# Minibinder mutations against O-acetyl-ADP-ribose deacetylase

Target, O-acetyl-ADP-ribose deacetylase: MPLEIVQGDITKMKVDAVVNAANRSLMMGGGVCGAIFRAAGVKALQAECDGIGYCRMGGAVITRGYALDAKYVIHTVGPVWQGGEYREEQILTASYTNSLNLALAHKLHSIAFPLISAGIFGYPAKEAIRVAVSAIRRFPHLHDMKVYLVLFDRETFELAEGI

Starting binder: QKEFNEEEEERWEKLQWAVEFLFMMKEYGMDEELYKKFEKILEKAQKLFKEKAEPEELEEAFEELMEMMMYVKEMLYEKIMQ

Co-folded model of the target and the binder:
Amino acid sequence: MPLEIVQGDITKMKVDAVVNAANRSLMMGGGVCGAIFRAAGVKALQAECDGIGYCRMGGAVITRGYALDAKYVIHTVGPVWQGGEYREEQILTASYTNSLNLALAHKLHSIAFPLISAGIFGYPAKEAIRVAVSAIRRFPHLHDMKVYLVLFDRETFELAEGI
Amino acid sequence: QKEFNEEEEERWEKLQWAVEFLFMMKEYGMDEELYKKFEKILEKAQKLFKEKAEPEELEEAFEELMEMMMYVKEMLYEKIMQ
Repeated sequence: MPLEIVQGDITKMKVDAVVNAANRSLMMGGGVCGAIFRAAGVKALQAECDGIGYCRMGGAVITRGYALDAKYVIHTVGPVWQGGEYREEQILTASYTNSLNLALAHKLHSIAFPLISAGIFGYPAKEAIRVAVSAIRRFPHLHDMKVYLVLFDRETFELAEGI
Repeated sequence: QKEFNEEEEERWEKLQWAVEFLFMMKEYGMDEELYKKFEKILEKAQKLFKEKAEPEELEEAFEELMEMMMYVKEMLYEKIMQ
């Protein structure tokens, strides 16, 4: 029941929540964020996000999943990579931890994560995987929750096999 | 790891927020002249922040950045919602 790393499309995961690699304005972006918005229904999801207004870096907020198989979307904002001296590892860890705590608070039993901050935010993929795995494995309530780390690219997935 | 006082932390967070808008402008194919203008304003604020410039210089640069961010945010939102 612990962490499972899979290659696939996060928008098709049959889980209680999928995690969106969000921006602070909670606006539809590109990459995995765009894919989640389009799969959920852009207008409906954007309207709920607008009602929340803002998510701080390292924080997490929750919305309905709308047309996704997942019941909810948990939106979290990871760091923009600036070279590693601006608490990026600490902030990225908080994104995972706060998302997991939010899922637990909503009594969810399964959650799927993308590789937060590794796309356009520029976090080096191998380091981002290491942070994700460490944060998830350290989660005190992991035995109560099925957690997926969903990696879209084969190249990224192969990096994870060595971890 | 860099340590910031409260004022520096607020400015650093604004810089990171502005970088998010720069990424979105590129993703949505916003006007190249607008992108370059925003990029220049952001780079000026980043440079002054890194150099620990005088408070008045920082205030002026960050005021310009925030004004431009609000304009860009509105433009991006319209593009997303059309």

Nothing was assayed; every structure and every effect on binding was predicted by a model.

## 1. Candidate Q1E/F23M

The change was Q1E/F23M, and the binder's predicted hold on the target became far looser. In the binder's N-terminal loop, Gln1 had hydrogen-bonded to the backbone of target Gly84 and Arg87 and rested against Glu85; Glu1 only lay against Arg87. On helix 1, Met23 kept target Val80 and Ile120 but lost Phe121. Losing either the amide's bonds or the aromatic contact could have been responsible. The starting design remained the template, the best design so far and the base for the next candidate.

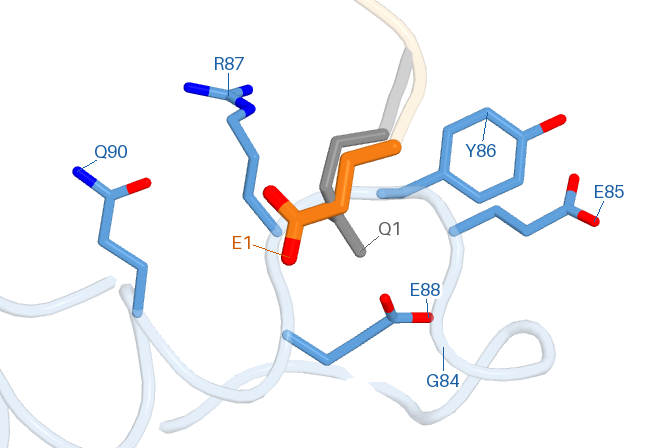
Q1E beside target Gly84, Glu85 and Arg87, with the old side chain gray, the new one orange and target residues blue. Dashes in these pictures mark polar contacts in a single prediction; a bond that most other predictions lack is treated as absent in the text.

## 2. Candidate E13D/Q46F

As modelled, E13D/Q46F was a gain for binding. On helix 1, Glu13 had made a backbone hydrogen bond to target Arg24; the shorter Asp13 formed a salt bridge with it and a hydrogen bond to target Tyr54. On helix 2, binder Gln46 had lacked a lasting partner, whereas Phe46 lay against target Gln82. Binder Trp12 also reached Gln82, leaving target Met57 and Ile91. Charge pairing, added packing or both may have helped, and the two mutations entered the template together.

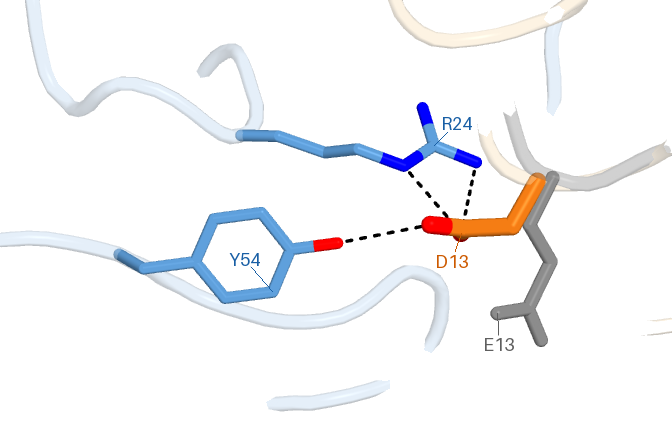
E13D with target Arg24 and Tyr54.

## 3. Candidate E20L/F23D

With E20L/F23D on the binder, predicted affinity roughly matched the template's. On helix 1, Leu20 gave up the glutamate's salt bridge and hydrogen bond to target Arg24, kept Asn23 and Phe121, and added Val80. Binder Asp23 retained only target Ile120. The contacts did not explain why these losses cost so little, although the mutations may have offset each other.

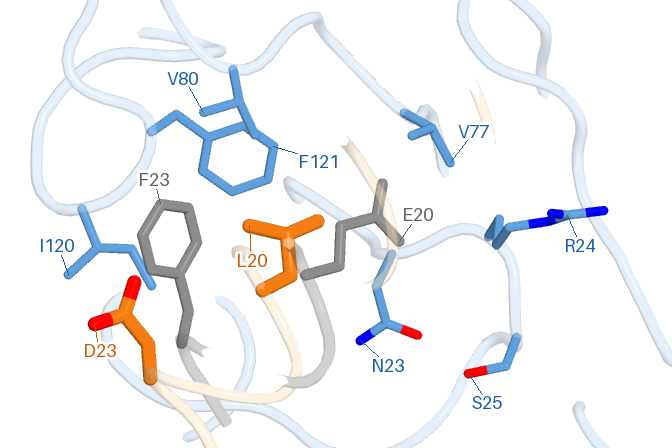
E20L/F23D among target Asn23, Arg24, Val80, Ile120 and Phe121.

## 4. Candidate F23L

F23L brought no appreciable change from the template in computed binding. Leu23 met the same target residues as the phenylalanine (Val80, Ile120 and Phe121), suggesting that this hydrophobic patch did not require an aromatic partner. The template kept Phe23.

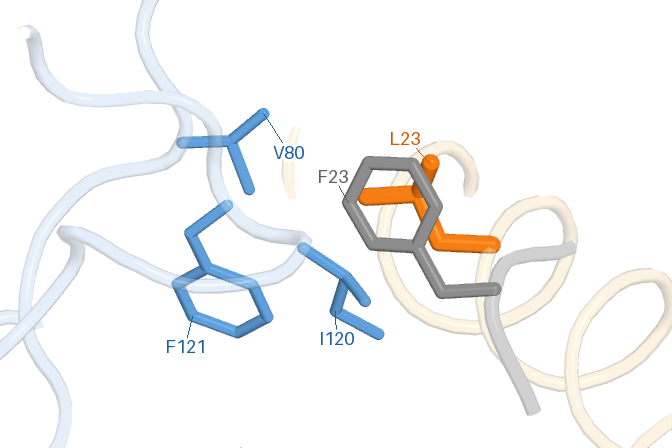
F23L with target Val80, Ile120 and Phe121.

## 5. Candidate F23I

The mutation was F23I, and the predicted hold was neither tighter nor looser. The β-branched Ile23 touched target Ile120 and Phe121 but no longer Val80, while binder Glu27 gained a hydrogen bond to the backbone of target Gly30. Position 23 apparently did not have to cover the whole patch.

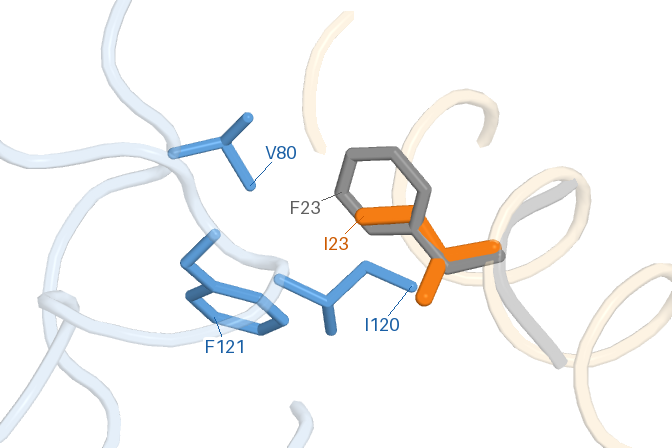
F23I beside target Val80, Ile120 and Phe121.

## 6. Candidate M24Q/I80L

By the prediction, M24Q/I80L was a non-event for binding. On helix 1, Gln24 exchanged packing against target Asn23 for a hydrogen bond to the backbone of target Met28. On helix 3, Leu80 stayed on target Met28 and traded Met27 for Gln46. These looked like even exchanges, and neither mutation was kept.

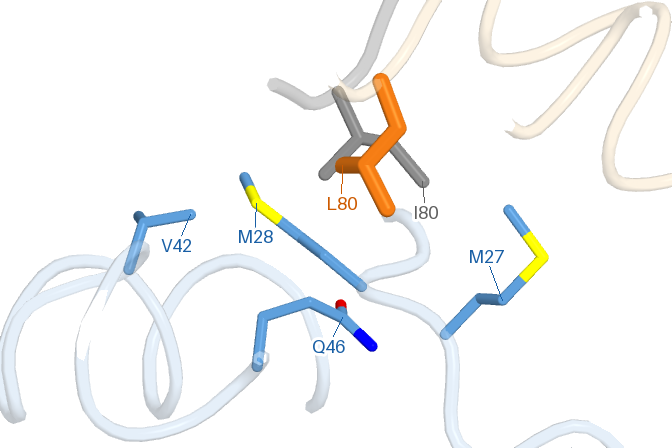
I80L with target Met27, Met28, Val42 and Gln46.

## 7. Candidate E20Q

With E20Q on the binder, predicted affinity increased relative to the template. Gln20 lost the salt bridge and packing with target Arg24, but kept the hydrogen bond to its backbone and the contacts with Asn23 and Phe121. Nearby, binder Gln16 moved from target Gln82 to Met57 and Val80, hydrogen-bonding to the latter's backbone.

A neutral amide is generally cheaper to bury than a carboxylate, which may have mattered beside target Phe121, especially with binder Asp13 already pairing with Arg24. This candidate became the template.

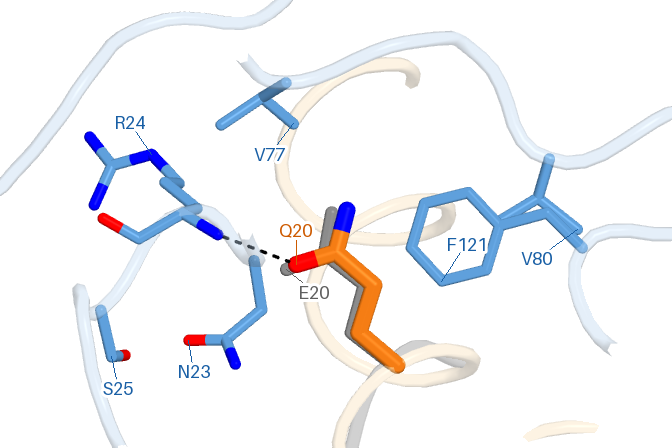
E20Q with target Asn23, Arg24, Val80 and Phe121.

## 8. Candidate K73W/Y77H

K73W/Y77H was a large regression from the template in modelled binding. On helix 3, Trp73 touched target Met27 as the lysine had. Binder Tyr77 had lain against target Met27, Gln46 and Asp50 and hydrogen-bonded to Asp50, whereas His77 made no persistent contact. Binder Phe23 also lost target Val80 and Phe121. Losing the tyrosine's reach and hydroxyl was a plausible cause, though the bulky tryptophan could have contributed.

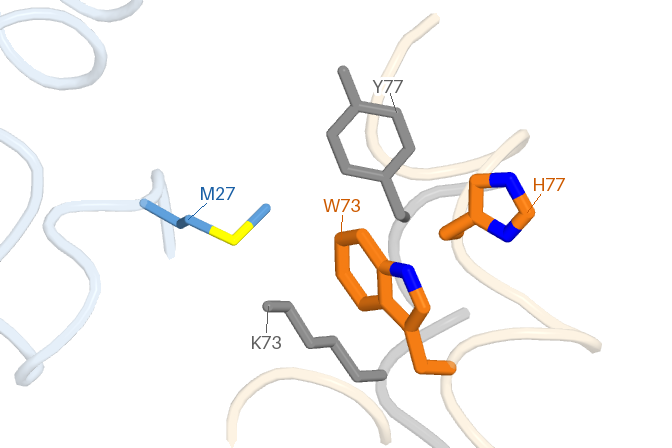
K73W/Y77H near target Met27, with the old binder laid onto the new pose.

## 9. Candidate K2G/Y28L

The change was K2G/Y28L, and the computed hold was much looser. Binder Lys2 had shared a backbone hydrogen bond with target Glu85 and leaned on Tyr86; Gly2 only grazed Arg87. On helix 1, Tyr28 had touched target Met28 and hydrogen-bonded to its backbone, while Leu28 found no stable partner. Glycine may have made the loop too flexible, and leucine lacked the hydroxyl, but their effects could not be separated.

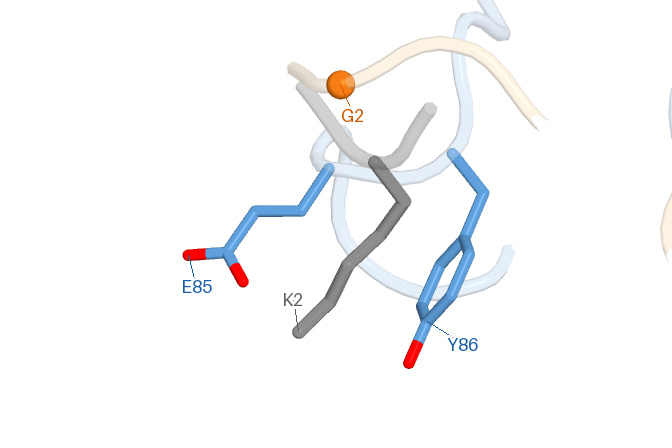
K2G with target Glu85 and Tyr86.

## 10. Candidate Q16W

As predicted by the model, Q16W was a heavy loss for binding. On helix 1, Gln16 had fitted against target Met57 and Val80 and bonded to the Val80 backbone. The candidate could not be placed reliably on the target, so its contacts were unknown. The indole may have been too large for the space the amide occupied.

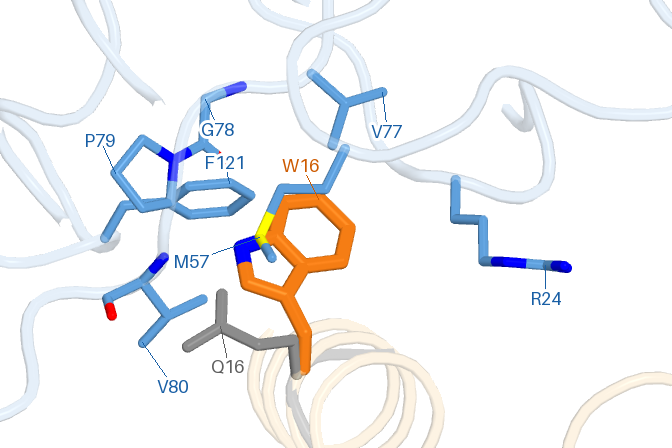
Q16W laid onto the earlier design's pose, near target Met57, Pro79 and Val80.

## 11. Candidate E9A/V19I

With E9A/V19I on helix 1, expected affinity stayed about level with the template's. Ala9 lost the salt bridge to target Arg87, but binder Glu3 formed one instead, possibly compensating. Ile19 sat against target Val80 just as valine had. Binder Asp13 also lost its salt bridge to target Arg24, with no evident net cost. Neither mutation was carried forward.

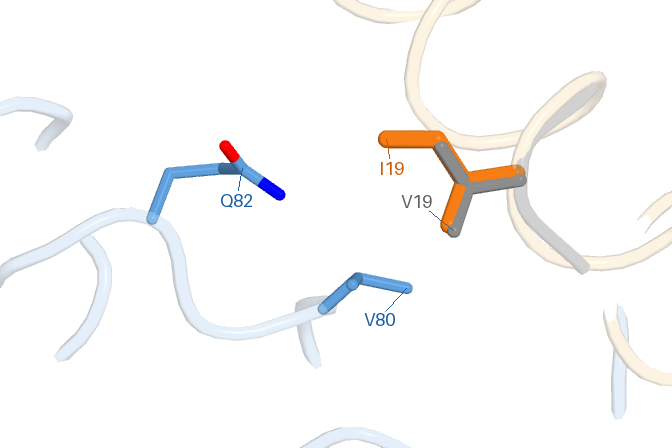
V19I with target Val80 and Gln82.

## 12. Candidate Q20M/L76K

Q20M/L76K marked a steep regression from the template in predicted binding. Met20 added packing against target Arg24, Val77 and Val80 but lost the hydrogen bond to the Arg24 backbone. On helix 3, Lys76 pressed against target Met27, which leucine had only brushed. The missing bond or the charge beside a hydrophobic residue might have hurt. Since E20L/F23D had lost the same bond without a net penalty, the bond alone was an uncertain explanation.

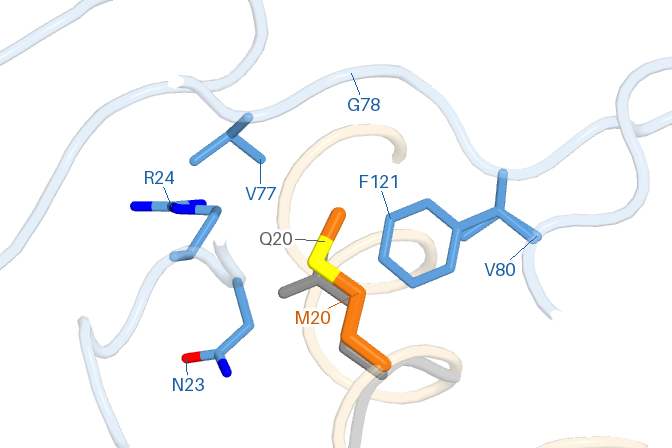
Q20M among target Asn23, Arg24, Val77, Val80 and Phe121.

## 13. Candidate K2F

The mutation was K2F, and the modelled hold was looser. Phe2 preserved the backbone hydrogen bond with target Glu85 and the contact with Tyr86, and added packing against Glu85, so the contacts did not explain the decline. Lysine's positive charge, also absent in K2G, may have suited the neighbourhood of that acidic residue.

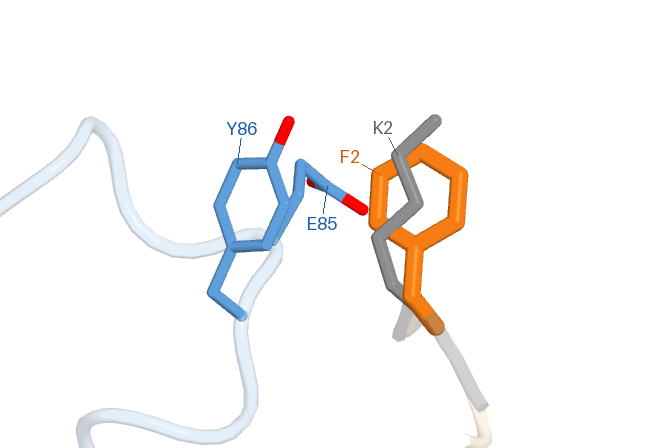
K2F beside target Glu85 and Tyr86.

## 14. Candidate E27A

In the model, E27A was a non-event for binding. On helix 1, Glu27 had rested on target Gly30, which the small Ala27 scarcely reached. That contact seemed to contribute little, and the template stayed unchanged.

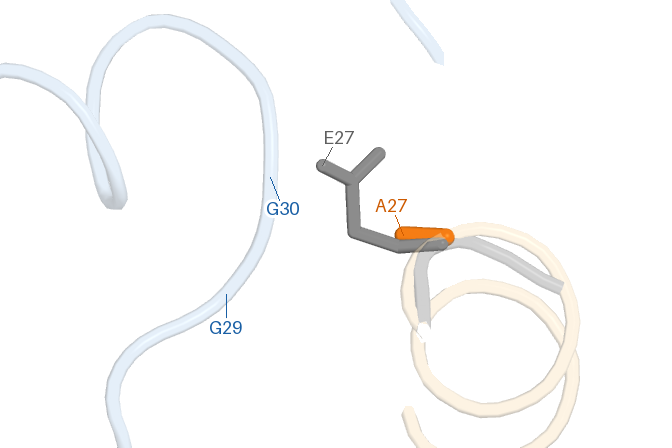
E27A with target Gly29 and Gly30.

## 15. Candidate F4R/F23W

With F4R/F23W on the binder, predicted affinity fell far below the template's. In the N-terminal loop, Phe4 had packed against target Tyr86, which Arg4 hardly met. Trp23 retained target Val80, Ile120 and Phe121, while binder Met24 lost target Asn23. The lost aromatic contact was a plausible cause, although crowding by tryptophan could not be excluded.

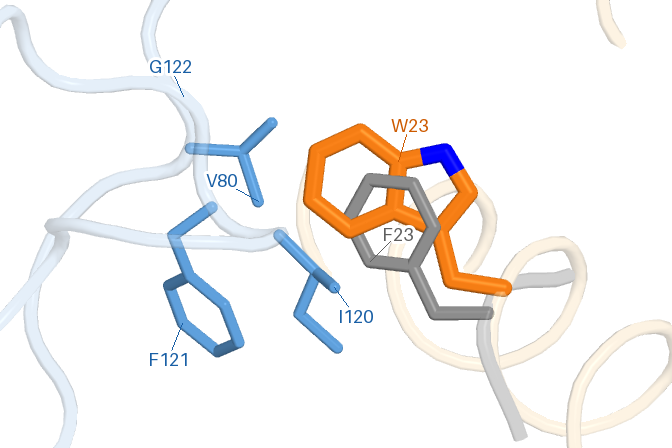
F23W with target Val80, Ile120, Phe121 and Gly122.

## Final design and target preferences

The best design carried E13D/E20Q/Q46F and was predicted to bind far better than the start, with a confidently modelled interface.

Final binder: QKEFNEEEEERWDKLQWAVQFLFMMKEYGMDEELYKKFEKILEKAFKLFKEKAEPEELEEAFEELMEMMMYVKEMLYEKIMQ

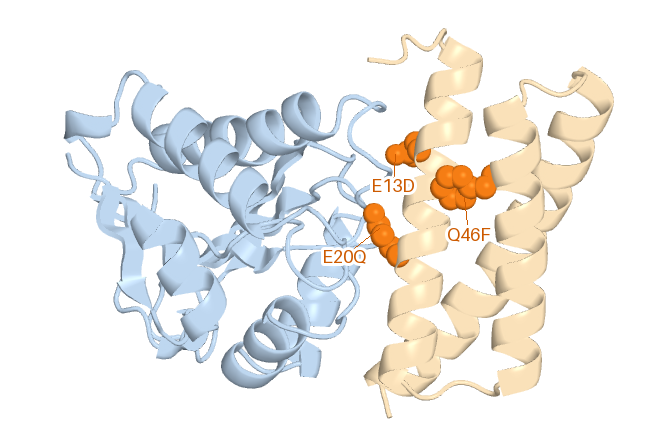
The final complex, with the target pale blue, the binder pale orange and side chains that differ from the start as orange spheres.

On helix 1, the predictions favored amides at binder positions 16 and 20, bonding to the backbone of target Val80 and Arg24. E20Q was the only gain traced to a single mutation. Binder Asp13, facing target Arg24, and Phe46, against target Gln82, were favored as a pair. Binder position 23 accepted Phe, Leu or Ile against the hydrophobic patch, and positions 9, 19, 24, 27 and 80 tolerated the replacements tried.

On the flanks, the predictions favored keeping binder Gln1, Lys2 and Phe4 along the target's Gly84–Arg87 loop, and binder Tyr28 and Tyr77 bonded to target Met28 and Asp50. Except for Lys2, that evidence came only from paired mutations. The predictions disfavored Trp16 and Phe2 in the binder, along with the pairs Q1E/F23M, K73W/Y77H, K2G/Y28L, Q20M/L76K and F4R/F23W, each of which gave up a hydrogen bond or an aromatic contact.